A binder at this site had to cover exposed aliphatic and aromatic side chains while accommodating the many carboxylates around them, which are costly to bury without a partner. The target was a response regulator from Flavobacteriaceae, possibly a single domain of it, and the binder was an antibody Fv. Structures and binding outcomes alike came from computation, and none was measured.

Target sequence: MKEIFIVEDDQDIRELIELLLSDAYTVRSFPNAERFKNSIATGRPDLILMDIMLPDGNGQEMCKKLAQNKETNEIPVILMSAHTDIVDETACDFIAKPFDVDDLLLRIEKHINA

Starting heavy and light chains: VH: QVQLVQSGAEVKKPGSSVKVSCKASGGKFRLLAISWVRQAPGQGLEWMGWIGRPRGRANYAQKFQGRVIITADESSNTAYMELNSLKSEDTAVYYCAKDHLSITVGGTKDYIFALDIWGQGTMVTVSS VL: DIVLTQTPLSLPVSLGDQASISCRSSQSLVKSRGLSNLHWYLQKPGQSPKLLIYKYEFRASGVPDRFSGSGSGTDFTLKISRVEAEDLGVYFCSQLRFFRPSTFGAGTKLELK

Folding the sequences together gives this model.
Amino acid sequence: MKEIFIVEDDQDIRELIELLLSDAYTVRSFPNAERFKNSIATGRPDLILMDIMLPDGNGQEMCKKLAQNKETNEIPVILMSAHTDIVDETACDFIAKPFDVDDLLLRIEKHINA
Amino acid sequence: QVQLVQSGAEVKKPGSSVKVSCKASGGKFRLLAISWVRQAPGQGLEWMGWIGRPRGRANYAQKFQGRVIITADESSNTAYMELNSLKSEDTAVYYCAKDHLSITVGGTKDYIFALDIWGQGTMVTVSS
Amino acid sequence: DIVLTQTPLSLPVSLGDQASISCRSSQSLVKSRGLSNLHWYLQKPGQSPKLLIYKYEFRASGVPDRFSGSGSGTDFTLKISRVEAEDLGVYFCSQLRFFRPSTFGAGTKLELK
Repeated sequence: MKEIFIVEDDQDIRELIELLLSDAYTVRSFPNAERFKNSIATGRPDLILMDIMLPDGNGQEMCKKLAQNKETNEIPVILMSAHTDIVDETACDFIAKPFDVDDLLLRIEKHINA
Repeated sequence: QVQLVQSGAEVKKPGSSVKVSCKASGGKFRLLAISWVRQAPGQGLEWMGWIGRPRGRANYAQKFQGRVIITADESSNTAYMELNSLKSEDTAVYYCAKDHLSITVGGTKDYIFALDIWGQGTMVTVSS
Repeated sequence: DIVLTQTPLSLPVSLGDQASISCRSSQSLVKSRGLSNLHWYLQKPGQSPKLLIYKYEFRASGVPDRFSGSGSGTDFTLKISRVEAEDLGVYFCSQLRFFRPSTFGAGTKLELK
């Protein structure tokens, strides 16, 4: 079963997304950048879903760092963003809020099966 | 735009079963989540259960646990609701409805969960 | 289970009147950060319900601005500033939360005097 890491600071949204994905994927979720960084150091998921705005970091910057590291540069990353968060950064895929969860699920499937 | 088309009206005897279909068409997405809601004559709406969130699982209202079976056939974009051991009080119009679940933007992170597209309804009459 | 109590159950009006419909929840629909998935539906005679207001305050696509929703916690209100003939029918409030039983109010029939 493919594994997905979710980085989302809002508990309700984090639990909602985790529950939606758990039918098809092994899911680990993290409430902040620090907890994610600790886990990615020793584990390699098949996909990372990450909010751009985190209490202790910026998901867009973290995605850039993952792309520069040979051990993580092939892991697909989808950034969850508000329209105002996007500044022509193309290192990772992104889905703009508001988004339908069905669109998120289809996008995850596309990346994981590529 | 997604449309939900339900099977036709049925007349059933007490103790029998009914299976109502709900076919999705006109959308670009797979049928992912369908709720079933009934309305007895002159009364309000009563949620029965749903299928598709999480994907492939059905969840039932406690009142209907053990009597209702909700299934889906992804290949035909069709959901089904089967209600067993029918009684006269099960006489109602049965609706299917597609959920809308989205992650939103705002001062705080949030989500919307609503039934946005409804089928035309299926009258089921239970009488001897 | 969450019980939604609507008042009034019948609301006779003349065209052009203001109308106000109340929905009260037996439990708070907001646990943290103002999340509330209380919705309003309109069911016209012989038709299926249609989503009118979602998350207690936002109009669904195509819904005229004479409809507005408000509320907090346990008390929610739907208002129609000037009732038109096409607004007649039964209004339902509902609460939907992920992985919990959804419930509906008993309905408020908006009808001509």

Residues were numbered sequentially along each chain, not by an antibody convention. In the starting model, CDR-H3 laid heavy L101, I103 and Y111 over a hydrophobic patch that included target I13, L16, L20, F99 and V101, with light F98 and F99 alongside. Heavy K109 paired with target E8, D9 and D51, while heavy R30, heavy R53 and light R33 met other acidic residues. This design was the first baseline.

The first candidate, heavy S102->Q in CDR-H3, was predicted to bind more tightly. The serine had only grazed target F99, D100 and V101, whereas glutamine lay against target P98, F99 and D100. Its extra length probably let it cover this loop while keeping a polar tip. Elsewhere, heavy L31 gained contact with target L105, and light R33 lost its salt bridge to target D10. The edit entered the baseline.

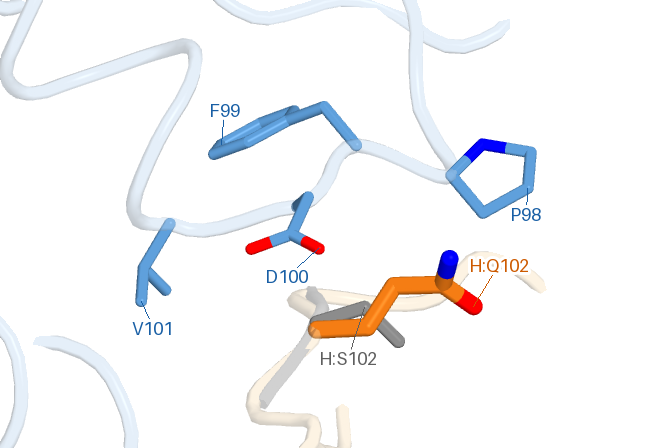
Heavy S102->Q beside target P98, F99, D100 and V101, with the old side chain gray, the new one orange and target residues blue. Only one of the repeated predictions is pictured each time, with dashes for its possible hydrogen bonds; the text follows the consensus of the predictions, so the two can differ.

Heavy D110->I, also in CDR-H3, was expected to reduce affinity sharply. The aspartate had made only marginal contact with target I13, and the candidate could not be placed reliably on the target. So slight a contact did not explain the loss, although the aspartate may have supported the loop's shape. The baseline was unchanged.

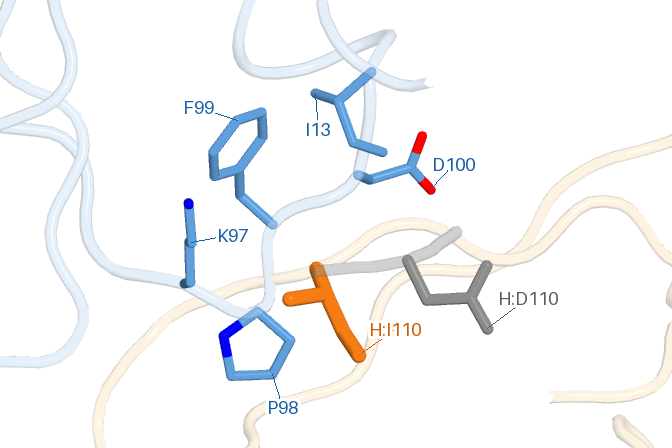
Heavy D110->I overlaid on the baseline pose, with target I13, K97, P98, F99 and D100.

With light N37->Y in CDR-L1, the Fv was predicted to bind far more weakly. The asparagine had no consistent target contact, and the tyrosine version yielded no dependable complex, so the contacts offered no explanation. The edit was dropped.

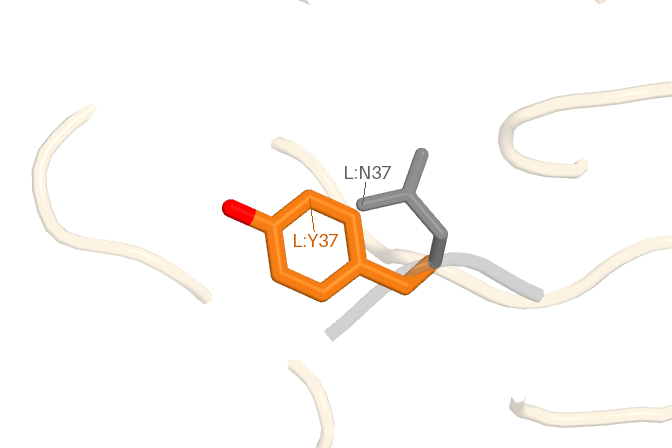
Light N37->Y overlaid on the baseline pose, with no target residue near enough to draw.

The next candidate combined heavy R55->Y, I103->W and T104->D, and a large reduction in affinity was expected. In CDR-H2, heavy R55 had rested on target D23. In CDR-H3, heavy T104 had skimmed target K97 and P98, while heavy I103 had nestled among target I13, K97, F99 and V101, with a backbone hydrogen bond to target F99. No trustworthy pose emerged. Tryptophan may have been too bulky there, but the edits were not separated, and none was kept.

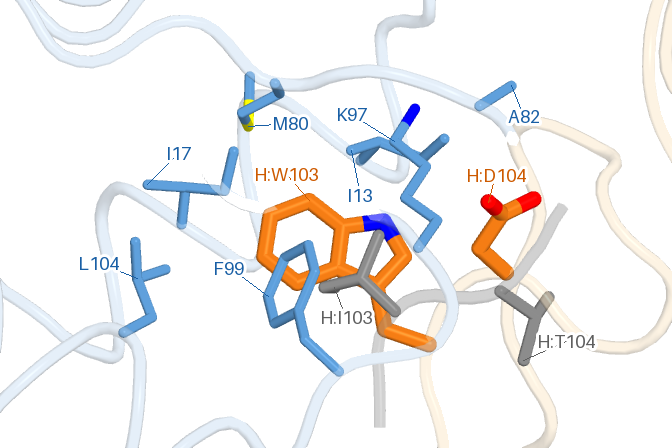
Heavy I103->W and T104->D with target I13, I17, M80, A82, K97, F99 and L104.

Heavy L31->K, heavy R53->P and light V30->L together were predicted to bind much more weakly. Heavy L31, in CDR-H1, had touched target L105 and L106. Heavy R53, in CDR-H2, had lain against target L20 and V101 and paired with target D102, while light V30 had no stable contact. The new binding mode was uncertain. Proline removed a charge and restricted the backbone, making it a plausible but unproven cause. The baseline stood.

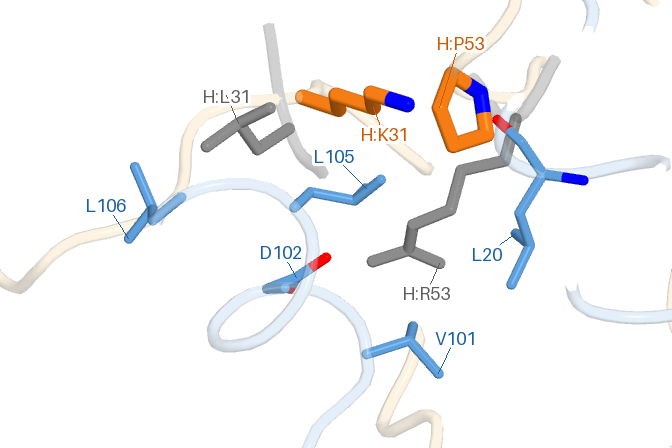
Heavy L31->K and R53->P overlaid on the baseline pose, with target L20, V101, D102, L105 and L106.

Heavy V105->D in CDR-H3 was expected to enhance affinity greatly. Valine had sat against target A82 and K97; aspartate preserved those contacts and added a salt bridge to the lysine. On a largely acidic surface, target K97 offered a local positive charge, and matching it probably drove the gain. Light F99 also picked up contact with target L16. This candidate became the baseline.

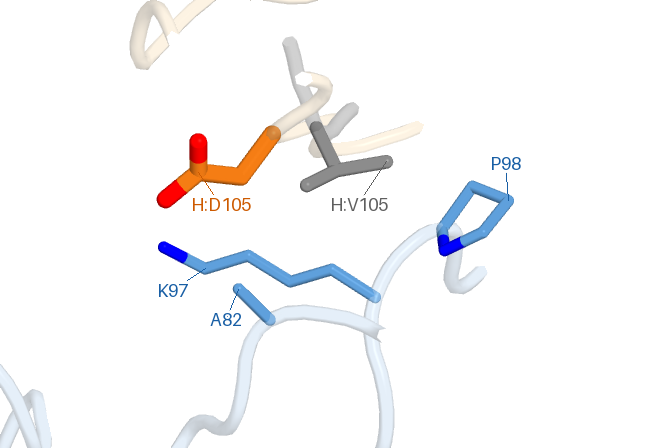
Heavy V105->D with target A82, K97 and P98.

Light N37->Y, applied to this baseline, was predicted to bind more weakly. Where asparagine had made no lasting contact, tyrosine just brushed target D12. The ring thus gained little at the interface and may have crowded neighbouring loops, though the contacts did not establish that. Asparagine stayed.

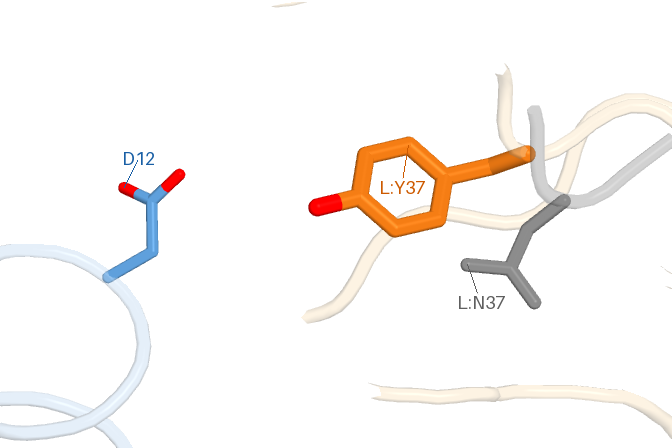
Light N37->Y with target D12.

For heavy R53->K, the expectation was reduced affinity. In this baseline the arginine only lightly touched target L19 and L20, and the lysine settled against target D23. Light K31 gained a salt bridge to target D12, while heavy L31 lost contact with target L106. Positive charge alone was evidently not enough, perhaps because arginine's broad guanidinium group suited the position better. Arginine was retained.

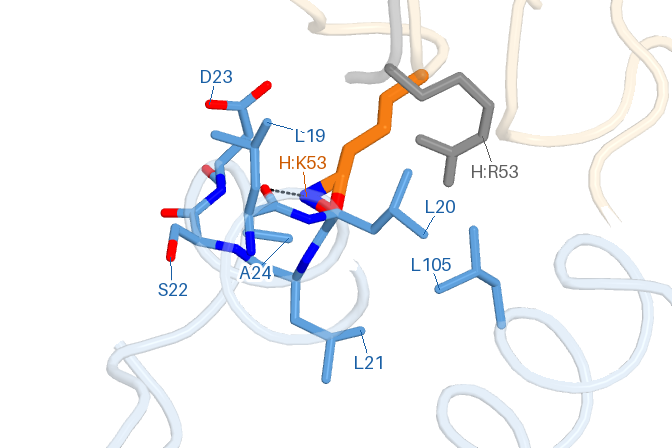
Heavy R53->K with target L19, L20, D23, A24 and L105.

Heavy D110->I was then tried on the same baseline and was predicted to bind far more weakly. As before, the aspartate had scarcely met target I13, and the isoleucine candidate had no reliable pose. The repeat supported a role within the antibody, without demonstrating one. The edit was discarded.

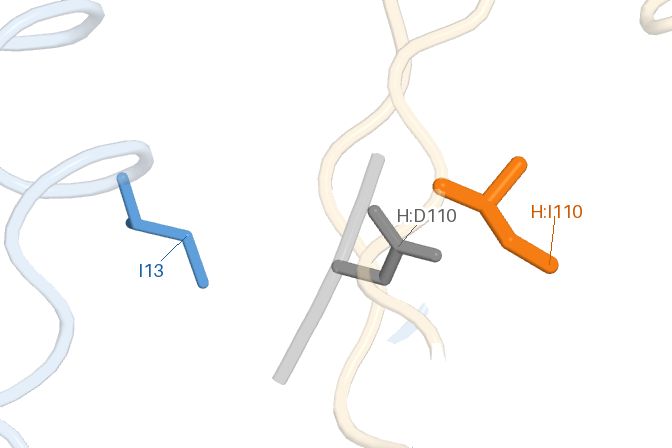
Heavy D110->I with target I13.

A candidate carrying heavy R30->Y, heavy Y111->R and light S32->R was expected to reduce affinity severely. Heavy R30, in CDR-H1, had formed a salt bridge with target E109; heavy Y111 had covered target I13 and L16; and light S32, in CDR-L1, had been at the fringe of target D12. The complex could not be modelled with confidence. Replacing a ring on hydrophobic surface with a charge was one possible cause, but it was not isolated. The baseline remained.

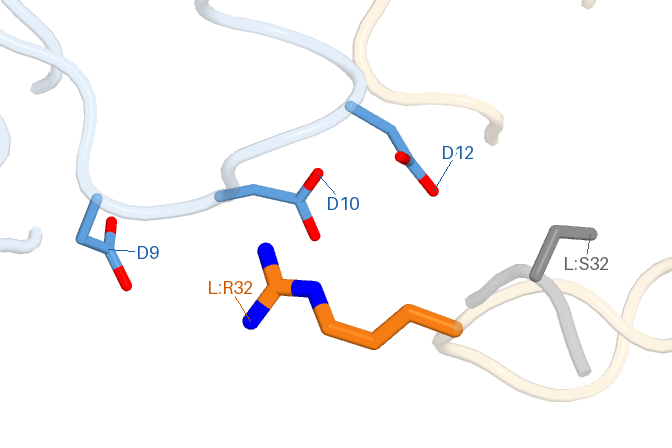
Light S32->R overlaid on the baseline pose, with target D9, D10 and D12.

Heavy L31->K, joined by light F99->G and S102->I in CDR-L3, was predicted to bind more tightly. Heavy L31 had contacted target D102, L105 and L106, but lysine made no persistent contact. Light F99 had leaned on target E15, L16 and L19, whereas glycine only grazed target L19. Light position 102 stayed clear of the target throughout. Meanwhile, heavy R30 and R53 gained packing against target D102, and heavy R55 against target A24. Giving up hydrophobic contacts may have let the heavy loops seat better, although no single edit could be credited. All three entered the baseline.

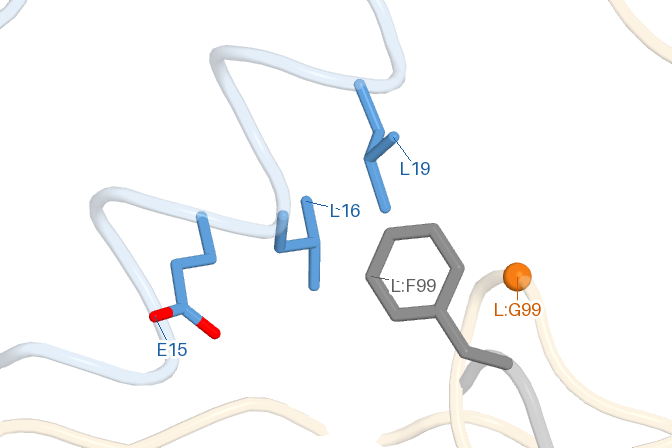
Light F99->G with target E15, L16 and L19.

Light F98->Y in CDR-L3 left predicted affinity essentially unchanged. Both rings lay across target L16, L19 and L20, suggesting that the aromatic face did the work and the hydroxyl added little. The baseline kept phenylalanine.

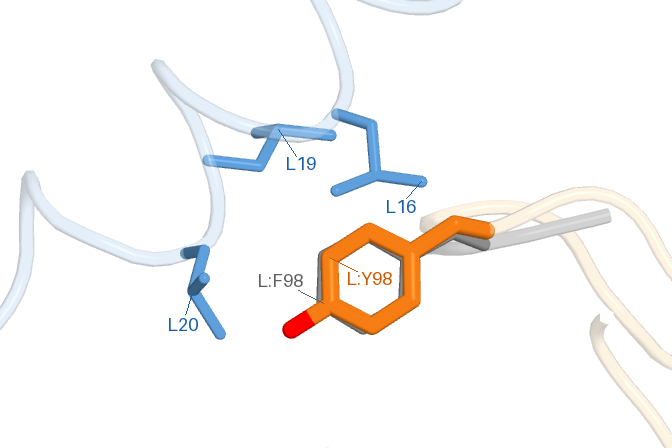
Light F98->Y with target L16, L19 and L20.

Heavy R53->P, heavy Q102->R and light F98->I, made together, were expected to reduce affinity substantially. Heavy R53 had packed against target V101, D102 and L105 and formed a salt bridge with that aspartate; proline merely skimmed target L20. Light I98 kept target L16 and L19 but no longer reached target L20, which heavy L101 now contacted. Heavy R102 stayed on target P98 and F99 and added a salt bridge to target D100. Elsewhere, heavy R55 lost its packing on target D23, and light R33 its pairing with target D9. The losses apparently outweighed the new ion pair, though no one edit could be blamed, and the set was dropped.

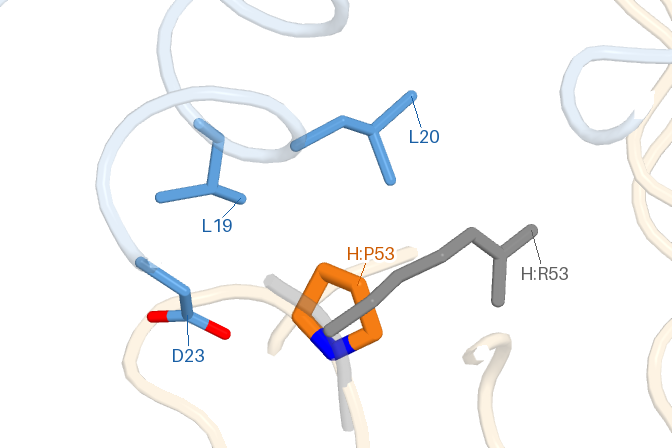
Heavy R53->P with target L19, L20 and D23, the baseline binder overlaid on the new pose.

Heavy R30->Y alone was predicted to bind about as tightly as the baseline. Arginine had touched target D102 and paired with target E109. Tyrosine spread over target D102, L105, L106 and E109 and hydrogen-bonded to the glutamate, so broader packing seemingly offset the lost salt bridge. Arginine stayed in the baseline.

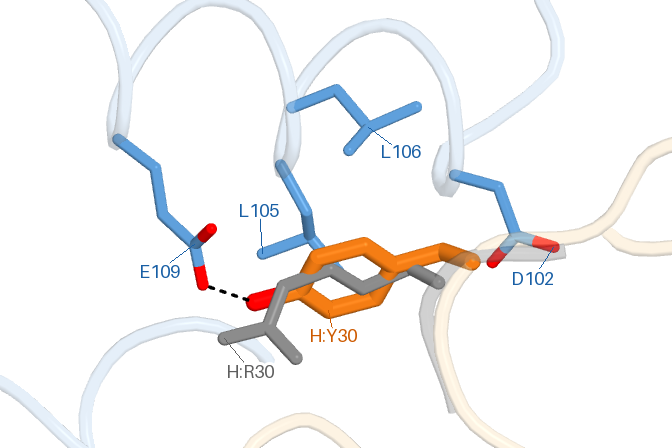
Heavy R30->Y with target D102, L105, L106 and E109.

Combining heavy R30->Y with heavy K109->L and light R33->F gave a candidate predicted to bind much more weakly. Heavy K109 had formed salt bridges with target E8, D9 and D51, touched target D10 and hydrogen-bonded to the backbone of target M53. Light R33 had paired with target D9 and D10. No credible pose was obtained. Since heavy R30->Y alone was neutral, the likely cause was replacing one or both cations at this acidic cluster with nonpolar groups. None of these edits was kept.

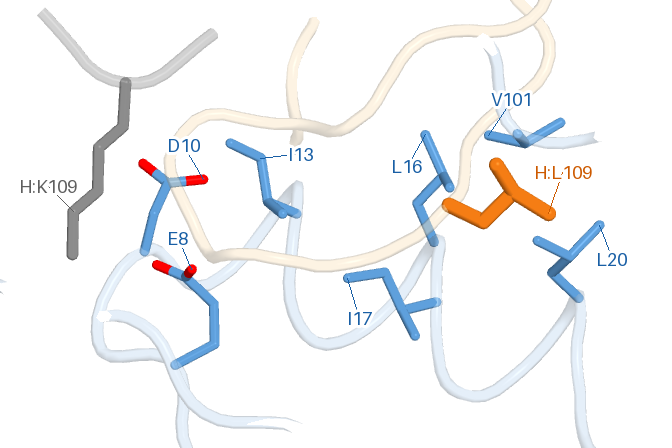
Heavy K109->L overlaid on the baseline pose, with target residues including E8, D10, I13 and L16.

The best design overall carried heavy L31->K, S102->Q and V105->D with light F99->G and S102->I. It had a confidently modelled interface and was predicted to bind far more tightly than the starting Fv.

Final heavy and light chains: VH: QVQLVQSGAEVKKPGSSVKVSCKASGGKFRKLAISWVRQAPGQGLEWMGWIGRPRGRANYAQKFQGRVIITADESSNTAYMELNSLKSEDTAVYYCAKDHLQITDGGTKDYIFALDIWGQGTMVTVSS VL: DIVLTQTPLSLPVSLGDQASISCRSSQSLVKSRGLSNLHWYLQKPGQSPKLLIYKYEFRASGVPDRFSGSGSGTDFTLKISRVEAEDLGVYFCSQLRFGRPITFGAGTKLELK

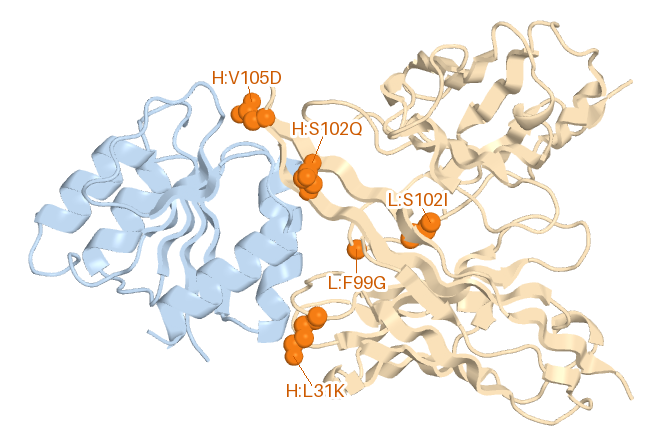
The whole final complex, with the target pale blue, the binder pale orange and side chains that differ from the start as orange spheres.

For this target, the predictions favored a hydrophobic centre ringed by matched charges. Heavy L101 and I103 supplied aliphatic packing and backbone hydrogen bonds to target V101 and F99, respectively. Heavy Y111 covered target L16, and either phenylalanine or tyrosine at light 98 spanned target L16, L19 and L20. The clearest single-edit gains in predicted affinity came from aspartate at heavy 105, facing target K97, and glutamine at heavy 102, along target P98 and F99.

Around that centre, the favored design kept cations at heavy K109 and light R33 for the cluster around target D9, and arginines at heavy 53 and 57 for target D102 and D23. Heavy 30 accepted arginine or tyrosine opposite target E109, while heavy 31 and light 99 did not need large hydrophobic side chains. The predictions argued against isoleucine at heavy 110, tyrosine at light 37 and lysine at heavy 53. With less certainty, because these edits came only in combinations, they also disfavored proline at heavy 53, tryptophan at heavy 103, arginine at heavy 111 and nonpolar groups facing the acidic cluster.